User: The target is an HMA domain-containing protein from Pseudomonadota: MNIADIMLHVPADLSTKDRDNIERDIQGCDGVVSVHFSKVDAHLLEVAYDPQVVDSDTLRRHVAERGLAVSKIGL
The starting antibody Fv is: VH: QVQLQQPGAELVKPGASVKMSCKASGYDSTMLDITWVKQRPGQGLEWIGDIQPAEGDANYNEKFKSKATLTVDTSSSTAYMQLRSLTSEDSAVYYCARPGGFGLSGQAGMAYWGQGTSVTVSS VL: DIVLTQSPVSLAVSLGQRATISCRASESVRSGNNNFMYWYQQKPGQAPKLLIYRASNLASGIPARFSGSGSRTDFTLTIHPVEADDVATYYCQQSLTAPRTFGGGTKLEIK

In silico complex, binder last:
Amino acid sequence: MNIADIMLHVPADLSTKDRDNIERDIQGCDGVVSVHFSKVDAHLLEVAYDPQVVDSDTLRRHVAERGLAVSKIGL
Amino acid sequence: QVQLQQPGAELVKPGASVKMSCKASGYDSTMLDITWVKQRPGQGLEWIGDIQPAEGDANYNEKFKSKATLTVDTSSSTAYMQLRSLTSEDSAVYYCARPGGFGLSGQAGMAYWGQGTSVTVSS
Amino acid sequence: DIVLTQSPVSLAVSLGQRATISCRASESVRSGNNNFMYWYQQKPGQAPKLLIYRASNLASGIPARFSGSGSRTDFTLTIHPVEADDVATYYCQQSLTAPRTFGGGTKLEIK
């Protein structure tokens, strides 16, 4: 299993409940290993995933379709 | 409330190109993803692609990758689609759409649609 | 590409009765516990209107007489009771994998 990492920038000011809901939604996607908003910057969502199961564009799109501006930040 | 403004009609000649706009109004700050959809007369809906405004990255349906170019001008909150090498098969209504605003309950999907641009390719 | 097959192609339903529209996907549109299936209503000369997102969630401003159900490959849009304003074409759409795809549409008429 190969593990890839991506960071998603979500500039909206989200409540703790909203951030928890987003983490839960993405954690539920096939291929996602871990997901959490950064403890250092609450606008950065860190995702570890199996690139053979899901790609980063799909993960970004799943967050964005909830009506959020989302961009990828490469690591 | 959010509105997506599209020109109503474009009459173009075979072999030409057309560039159509999708202007978002009611936005206060950040433009969201814009999805483009084709519908030929009396036919169903086809996804062309979508574009994320922050980086200008577009994802295309492979069927349209050589036909369409998606761009965005965030300063004017306007997305564009250019269709090239027009044929009669390109005569259709072209919609832009975007997600609904984020809220407590969270909503997904294309909640807001433009009125569509009717492209007619004729000599 | 995930092909979406809607049935029936058209139906006629009496006012006050139940309309049931089926959408079958050639591959599962489920990831984890989320089904990336969406339903749209389109009236002649108008843009599509979102009814149901993520298979079973009612979109904002949509009457509760619309409901969605199903999982993985088999999905249903139910309209009960049918009203005159429901005359339209209904499309299912999946967003799990690119290309995003639509069903062929189901036209609802009043008997």
How does it sit?

Expert: All structures and binding changes here are computed predictions, not observations. Numbering is sequential along each chain, and residues without a VH or VL label are the target's.

VH Leu32 lies against the Gly67–Ala69 loop, and VH Phe102 against Leu14, Asp18, Arg66 and Leu68. VH Asp33 forms a salt bridge with Arg60, while VL Arg54 pairs with Asp25 and Glu65. VL Tyr38 hydrogen-bonds to Glu65, and VL Ser31 and VL Gly32 to Asp30. This design is the first reference, and any mutant that beats the reference replaces it.

User: Determine whether binding rises after mutating VL Arg54 to Tyr.

Expert: No, predicted binding falls. Neutral tyrosine gives up the salt bridges to Asp25 and Glu65 and only grazes His62 and Arg66. That probably outweighs a new hydrogen bond from VL Ser95 to Glu65.

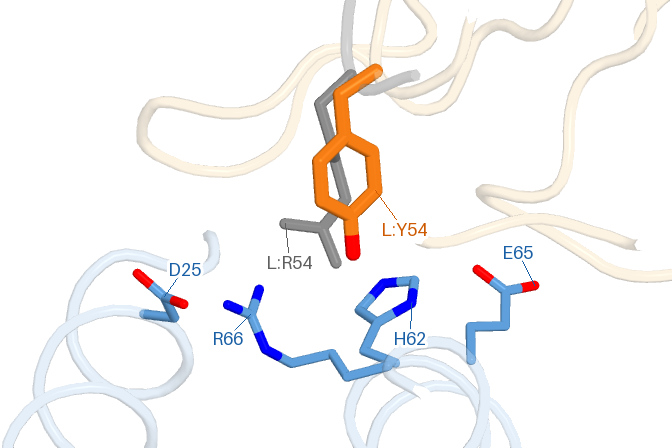
VL Arg54 to Tyr near Asp25, His62, Glu65 and Arg66, with the old side chain gray, the new orange and target residues blue. Each close-up shows one of several predicted models, with close polar atoms joined by dashes; some don't hold up in repeat predictions, and the text doesn't count them.

User: How does VL Tyr38 to Lys affect recognition?

Expert: Predicted recognition suffers badly, and the mutant has no reliable placement. Lysine could in principle pair with Glu65, but the rigid ring may be what positions a hydrogen-bond donor there.

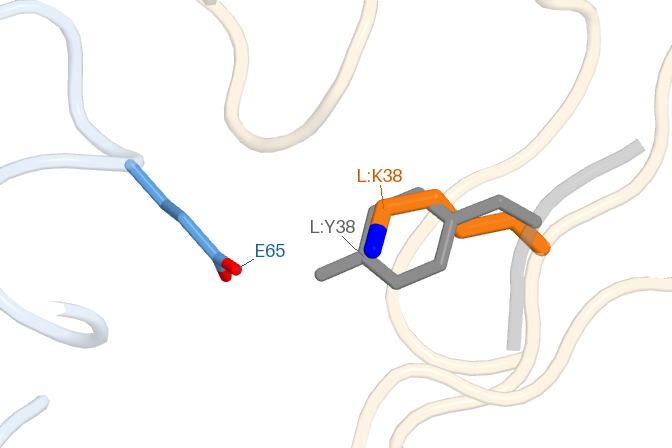
VL Tyr38 to Lys beside Glu65.

User: With VH Ala108 to Ile and VL Gly32 to Arg, how would the binder fare?

Expert: Likely worse than the reference. Isoleucine touches Glu65 as alanine does. Arginine keeps the backbone bond to Asp30, meets Gly28 and hydrogen-bonds to the Gln27 backbone. These contacts don't explain the decline, and either mutation could be responsible.

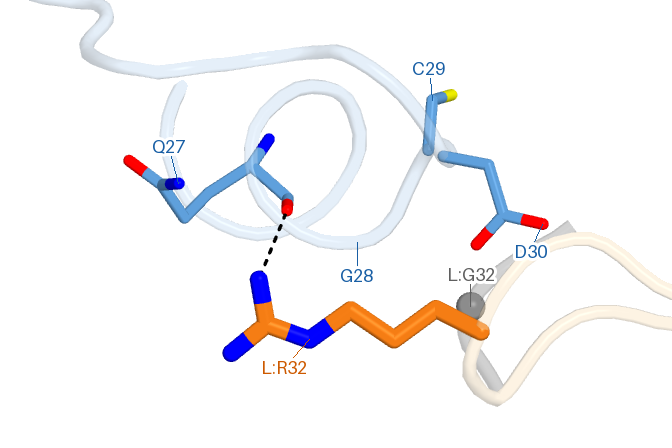
VL Gly32 to Arg with Gln27, Gly28, Cys29 and Asp30.

User: True or false: VH Gly101 to Pro weakens binding.

Expert: False, predicted binding strengthens, and this mutant becomes the reference. Like glycine, proline makes little contact, but VH Gly109 gains a hydrogen bond between its backbone and that of Glu65. Proline may stiffen CDR-H3 in a favorable shape.

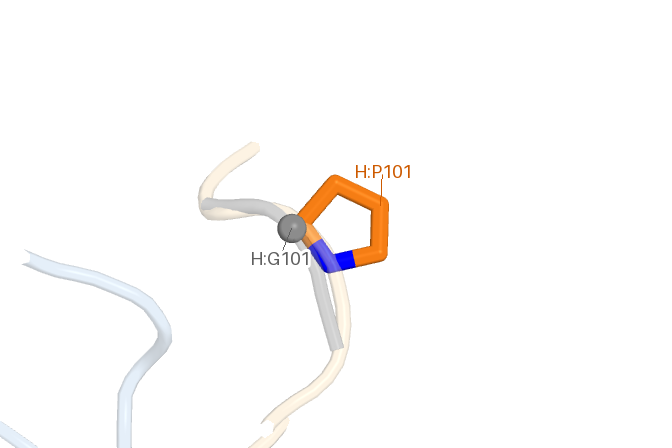
VH Gly101 to Pro, with no target residue close enough to draw.

User: Does binding rise after VH Ala54 to Leu and VL Ala98 to Leu?

Expert: Yes, it rises in the prediction, and both are carried forward. VH Ala54 only brushes Ser71, whereas leucine nestles against Pro11, Ala69, Val70 and Ser71. VL Leu98 reaches Arg61, where alanine has no lasting contact. Both plausibly bury more nonpolar surface, though their shares can't be separated.

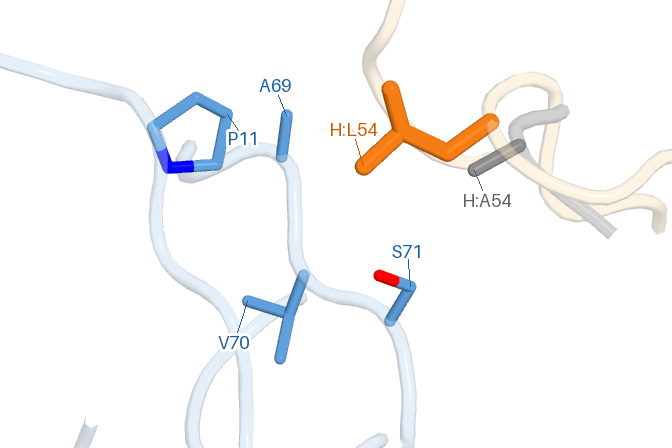
VH Ala54 to Leu with Pro11, Ala69, Val70 and Ser71.

User: Help me understand the effect of VH Gln52 to Glu with VL Thr97 to Lys.

Expert: Predicted recognition improves, making this the reference. Glutamate keeps glutamine's contact with Arg60 and adds Ser71. Its charge may suit Arg60, although no salt bridge appears. VL position 97 stays clear of the target either way. VH Asn59 gains a hydrogen bond to Asp57, and VH Gly109 another to Glu65. Neither mutation can be credited alone.

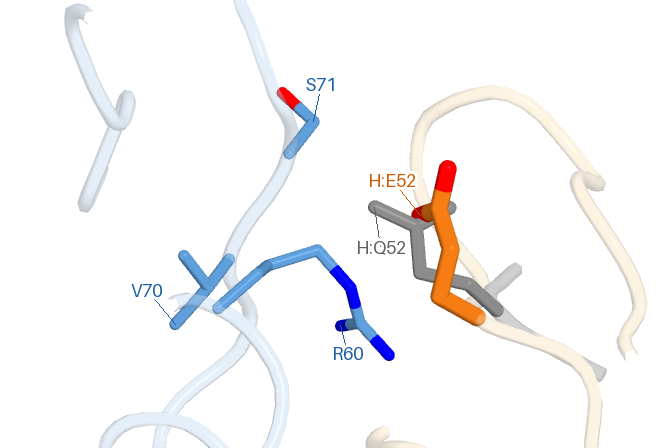
VH Gln52 to Glu with Arg60, Val70 and Ser71.

User: Were the binder to carry VH Gly100 to Ile, how would it compare?

Expert: Likely far worse than the reference, with no dependable binding arrangement. Glycine just skims Arg66 and Gly67, so a branched side chain may lack room or distort the loop.

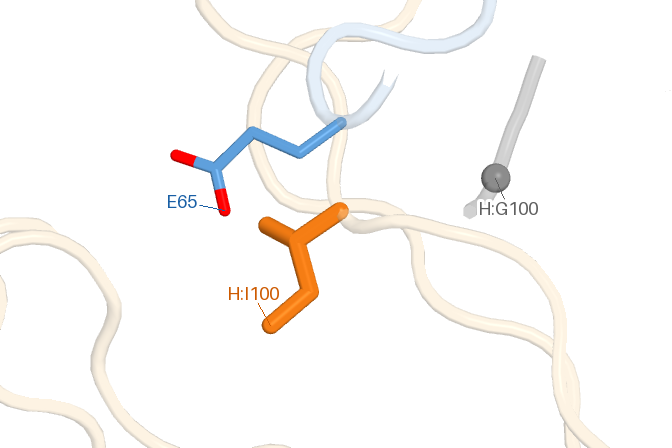
VH Gly100 to Ile near Glu65, overlaid on the reference's pose.

User: True or false: VH Met31 to Asn makes a weaker binder.

Expert: True, it is predicted to weaken. Both side chains only graze Ala69, but the VH Asn59 bond to Asp57 and a VH Gly109 bond to Glu65 disappear, suggesting an indirect shift in how the Fv sits.

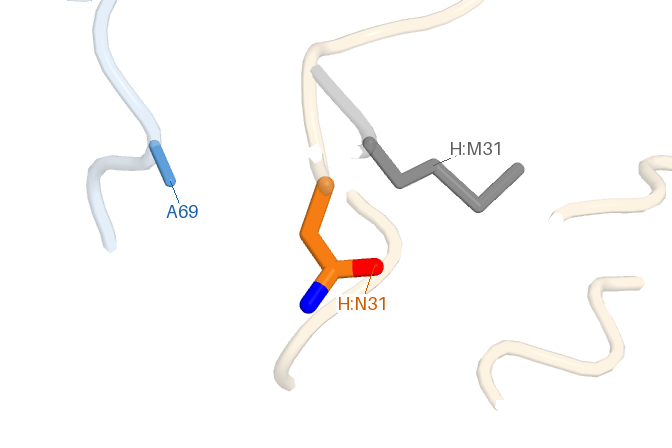
VH Met31 to Asn beside Ala69.

User: Determine whether binding rises with VH Ala108 to Pro and VL Arg54 to Tyr together.

Expert: No, predicted binding stays about flat, so the reference stands. Proline keeps alanine's contact with Glu65, though VH Gly109 loses its bond to that residue's backbone. Tyrosine trades the salt bridges and a hydrogen bond to the His62 backbone for contact with Arg66, whose charge it doesn't repel. Since tyrosine alone hurts the starting design, proline or the intervening mutations may compensate.

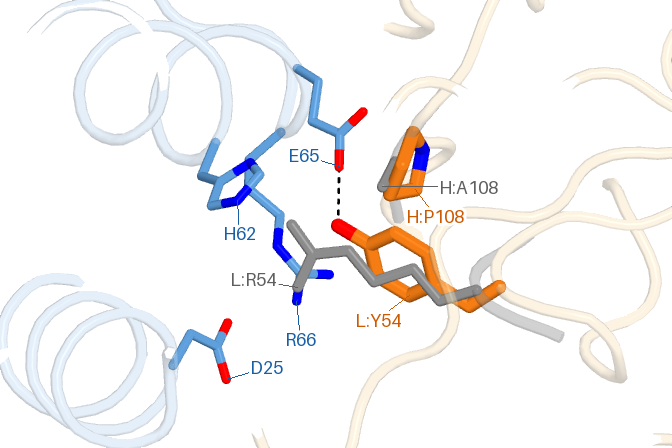
VL Arg54 to Tyr and VH Ala108 to Pro with Asp25, His62, Glu65 and Arg66.

User: What happens to recognition with VH Leu32 to Phe and VH Asp33 to Asn?

Expert: It suffers severely in the prediction, which yields no trustworthy complex. Asparagine lacks the charge that pairs with Arg60, and phenylalanine may crowd the Gly67–Ala69 loop. Either could be the cause.

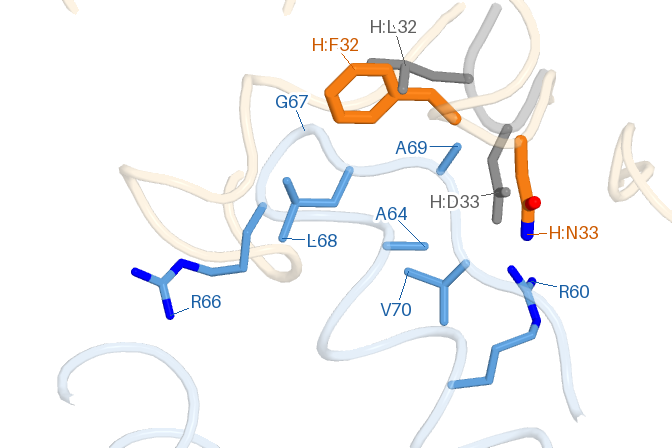
VH Leu32 to Phe and VH Asp33 to Asn, overlaid on the reference's pose near Arg60 and Gly67–Ala69.

User: How would VH Asp33 to Glu with VL Phe36 to Leu fare?

Expert: Likely far worse than the reference. Glutamate preserves the Arg60 salt bridge, while leucine largely loses the ring's contact with His62, which VL Asn34 and VL Arg54 now lean against. The longer acid or the missing ring may be at fault, but the contacts hardly explain so large a drop.

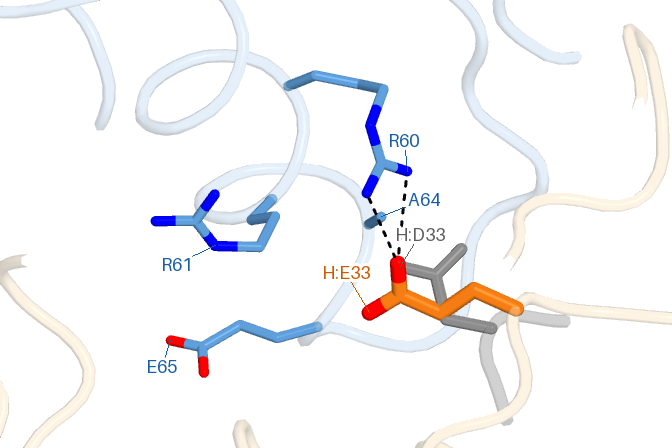
VH Asp33 to Glu with Arg60, Arg61, Ala64 and Glu65.

User: True or false: VL Gly32 to Tyr weakens binding.

Expert: True, predicted binding becomes much weaker. Tyrosine keeps the Asp30 backbone bond and adds contact with Gly28 and Cys29, yet VH Gly109 loses its bond to the Glu65 backbone and VL Tyr38 no longer rests against Glu65. Bulk here may push the Fv out of position, which would also fit the earlier arginine mutant.

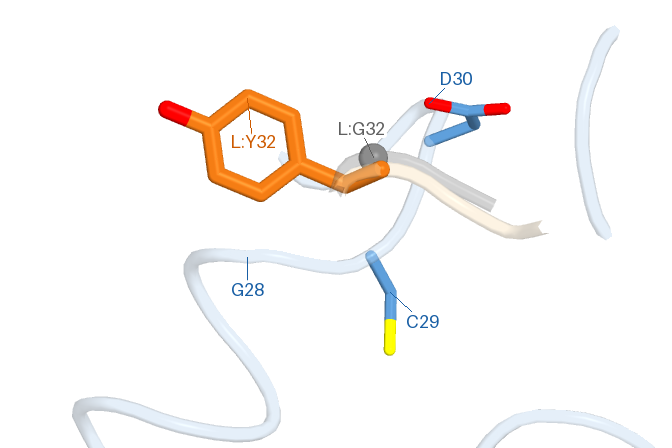
VL Gly32 to Tyr with Gly28, Cys29 and Asp30.

User: Does binding rise after VL Phe36 to Tyr and VL Arg100 to Tyr?

Expert: No, it is predicted to fall. VL Tyr36 still lies against His62, and VL Tyr100 replaces a like-charge encounter with Arg61 by a hydrogen bond. That looks favorable, so the contacts leave the result unexplained.

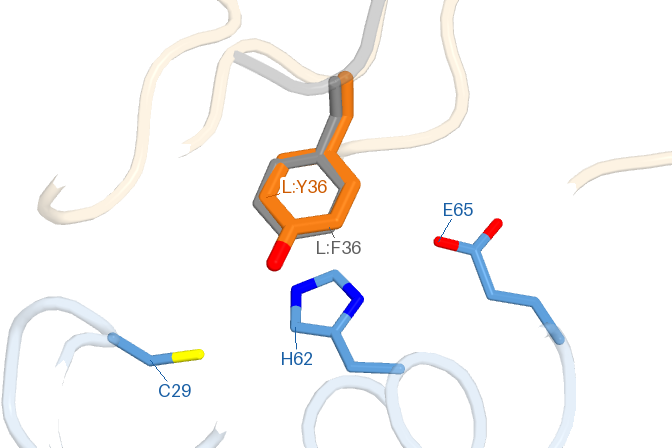
VL Phe36 to Tyr with Cys29, His62 and Glu65.

User: I wonder how VH Leu54 to Gly with VL Ser31 to Leu affects recognition.

Expert: Predicted recognition suffers. Glycine abandons the patch around Pro11 and Val70, while VL Leu31 touches Cys29 but loses serine's hydrogen bond to the Asp30 backbone. Hydrogen bonds from VH Asn59 and VH Gly109 also go. Both mutations plausibly contribute.

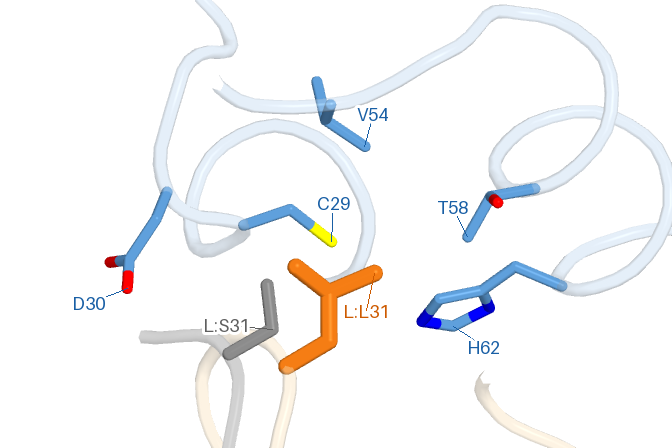
VL Ser31 to Leu with Cys29, Asp30, Val54, Thr58 and His62.

User: Were the binder to carry VH Asp33 to Tyr and VH Gly109 to Arg, how would it fare?

Expert: Likely far worse than the reference, with no convincing fit. Tyrosine cannot form the Arg60 salt bridge, and arginine may crowd the spot where glycine's backbone bonds to Glu65. Their effects can't be separated.

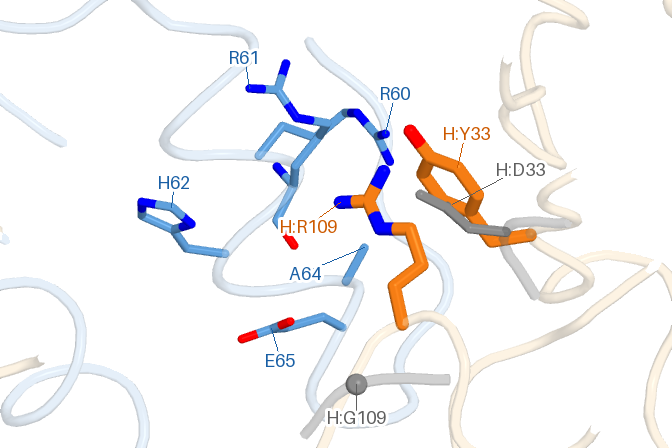
VH Gly109 to Arg and VH Asp33 to Tyr, overlaid on the reference's pose near Arg60, Arg61, His62, Ala64 and Glu65.

User: Which design is best overall?

Expert: The one carrying VH Gln52 to Glu, VH Ala54 to Leu, VH Gly101 to Pro, VL Thr97 to Lys and VL Ala98 to Leu. It is predicted to bind far better than the start, with a confidently modelled interface: VH: QVQLQQPGAELVKPGASVKMSCKASGYDSTMLDITWVKQRPGQGLEWIGDIEPLEGDANYNEKFKSKATLTVDTSSSTAYMQLRSLTSEDSAVYYCARPGPFGLSGQAGMAYWGQGTSVTVSS VL: DIVLTQSPVSLAVSLGQRATISCRASESVRSGNNNFMYWYQQKPGQAPKLLIYRASNLASGIPARFSGSGSRTDFTLTIHPVEADDVATYYCQQSLKLPRTFGGGTKLEIK

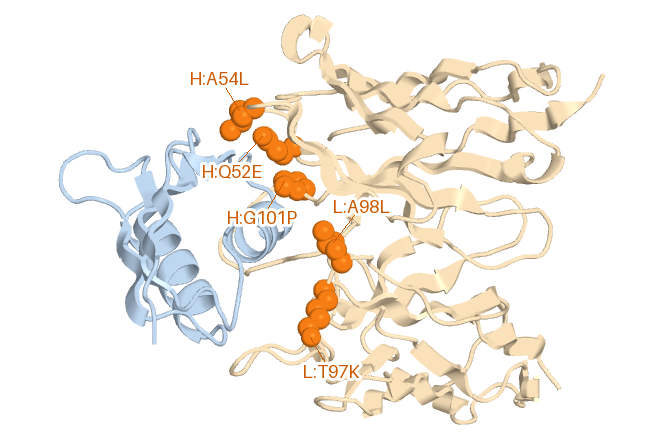
The final complex, with the target pale blue, the binder pale orange and side chains that differ from the start as orange spheres.

User: What does this target want from a binder?

Expert: The predictions favor VH Asp33 and VH Glu52 facing Arg60, with Glu65 held by the VL Tyr38 hydroxyl and the VH Gly109 backbone. Positive charge at VL position 54 suits Asp25 and Glu65, though one double mutant manages without it.

They favor leucines at VH positions 32 and 54 along the Gly67–Ser71 stretch and at VL position 98 against Arg61, rings at VH Phe102 near Leu68 and VL Phe36 on His62, and VL Ser31 bonding to Asp30. Proline at VH position 101 appears to help through loop shape.

They disfavor bulk at VH Gly100 and VL Gly32, lysine for VL Tyr38 and asparagine for VH Met31. Replacing VH Asp33 or VH Gly109 also looks risky, although that evidence comes only from double mutants.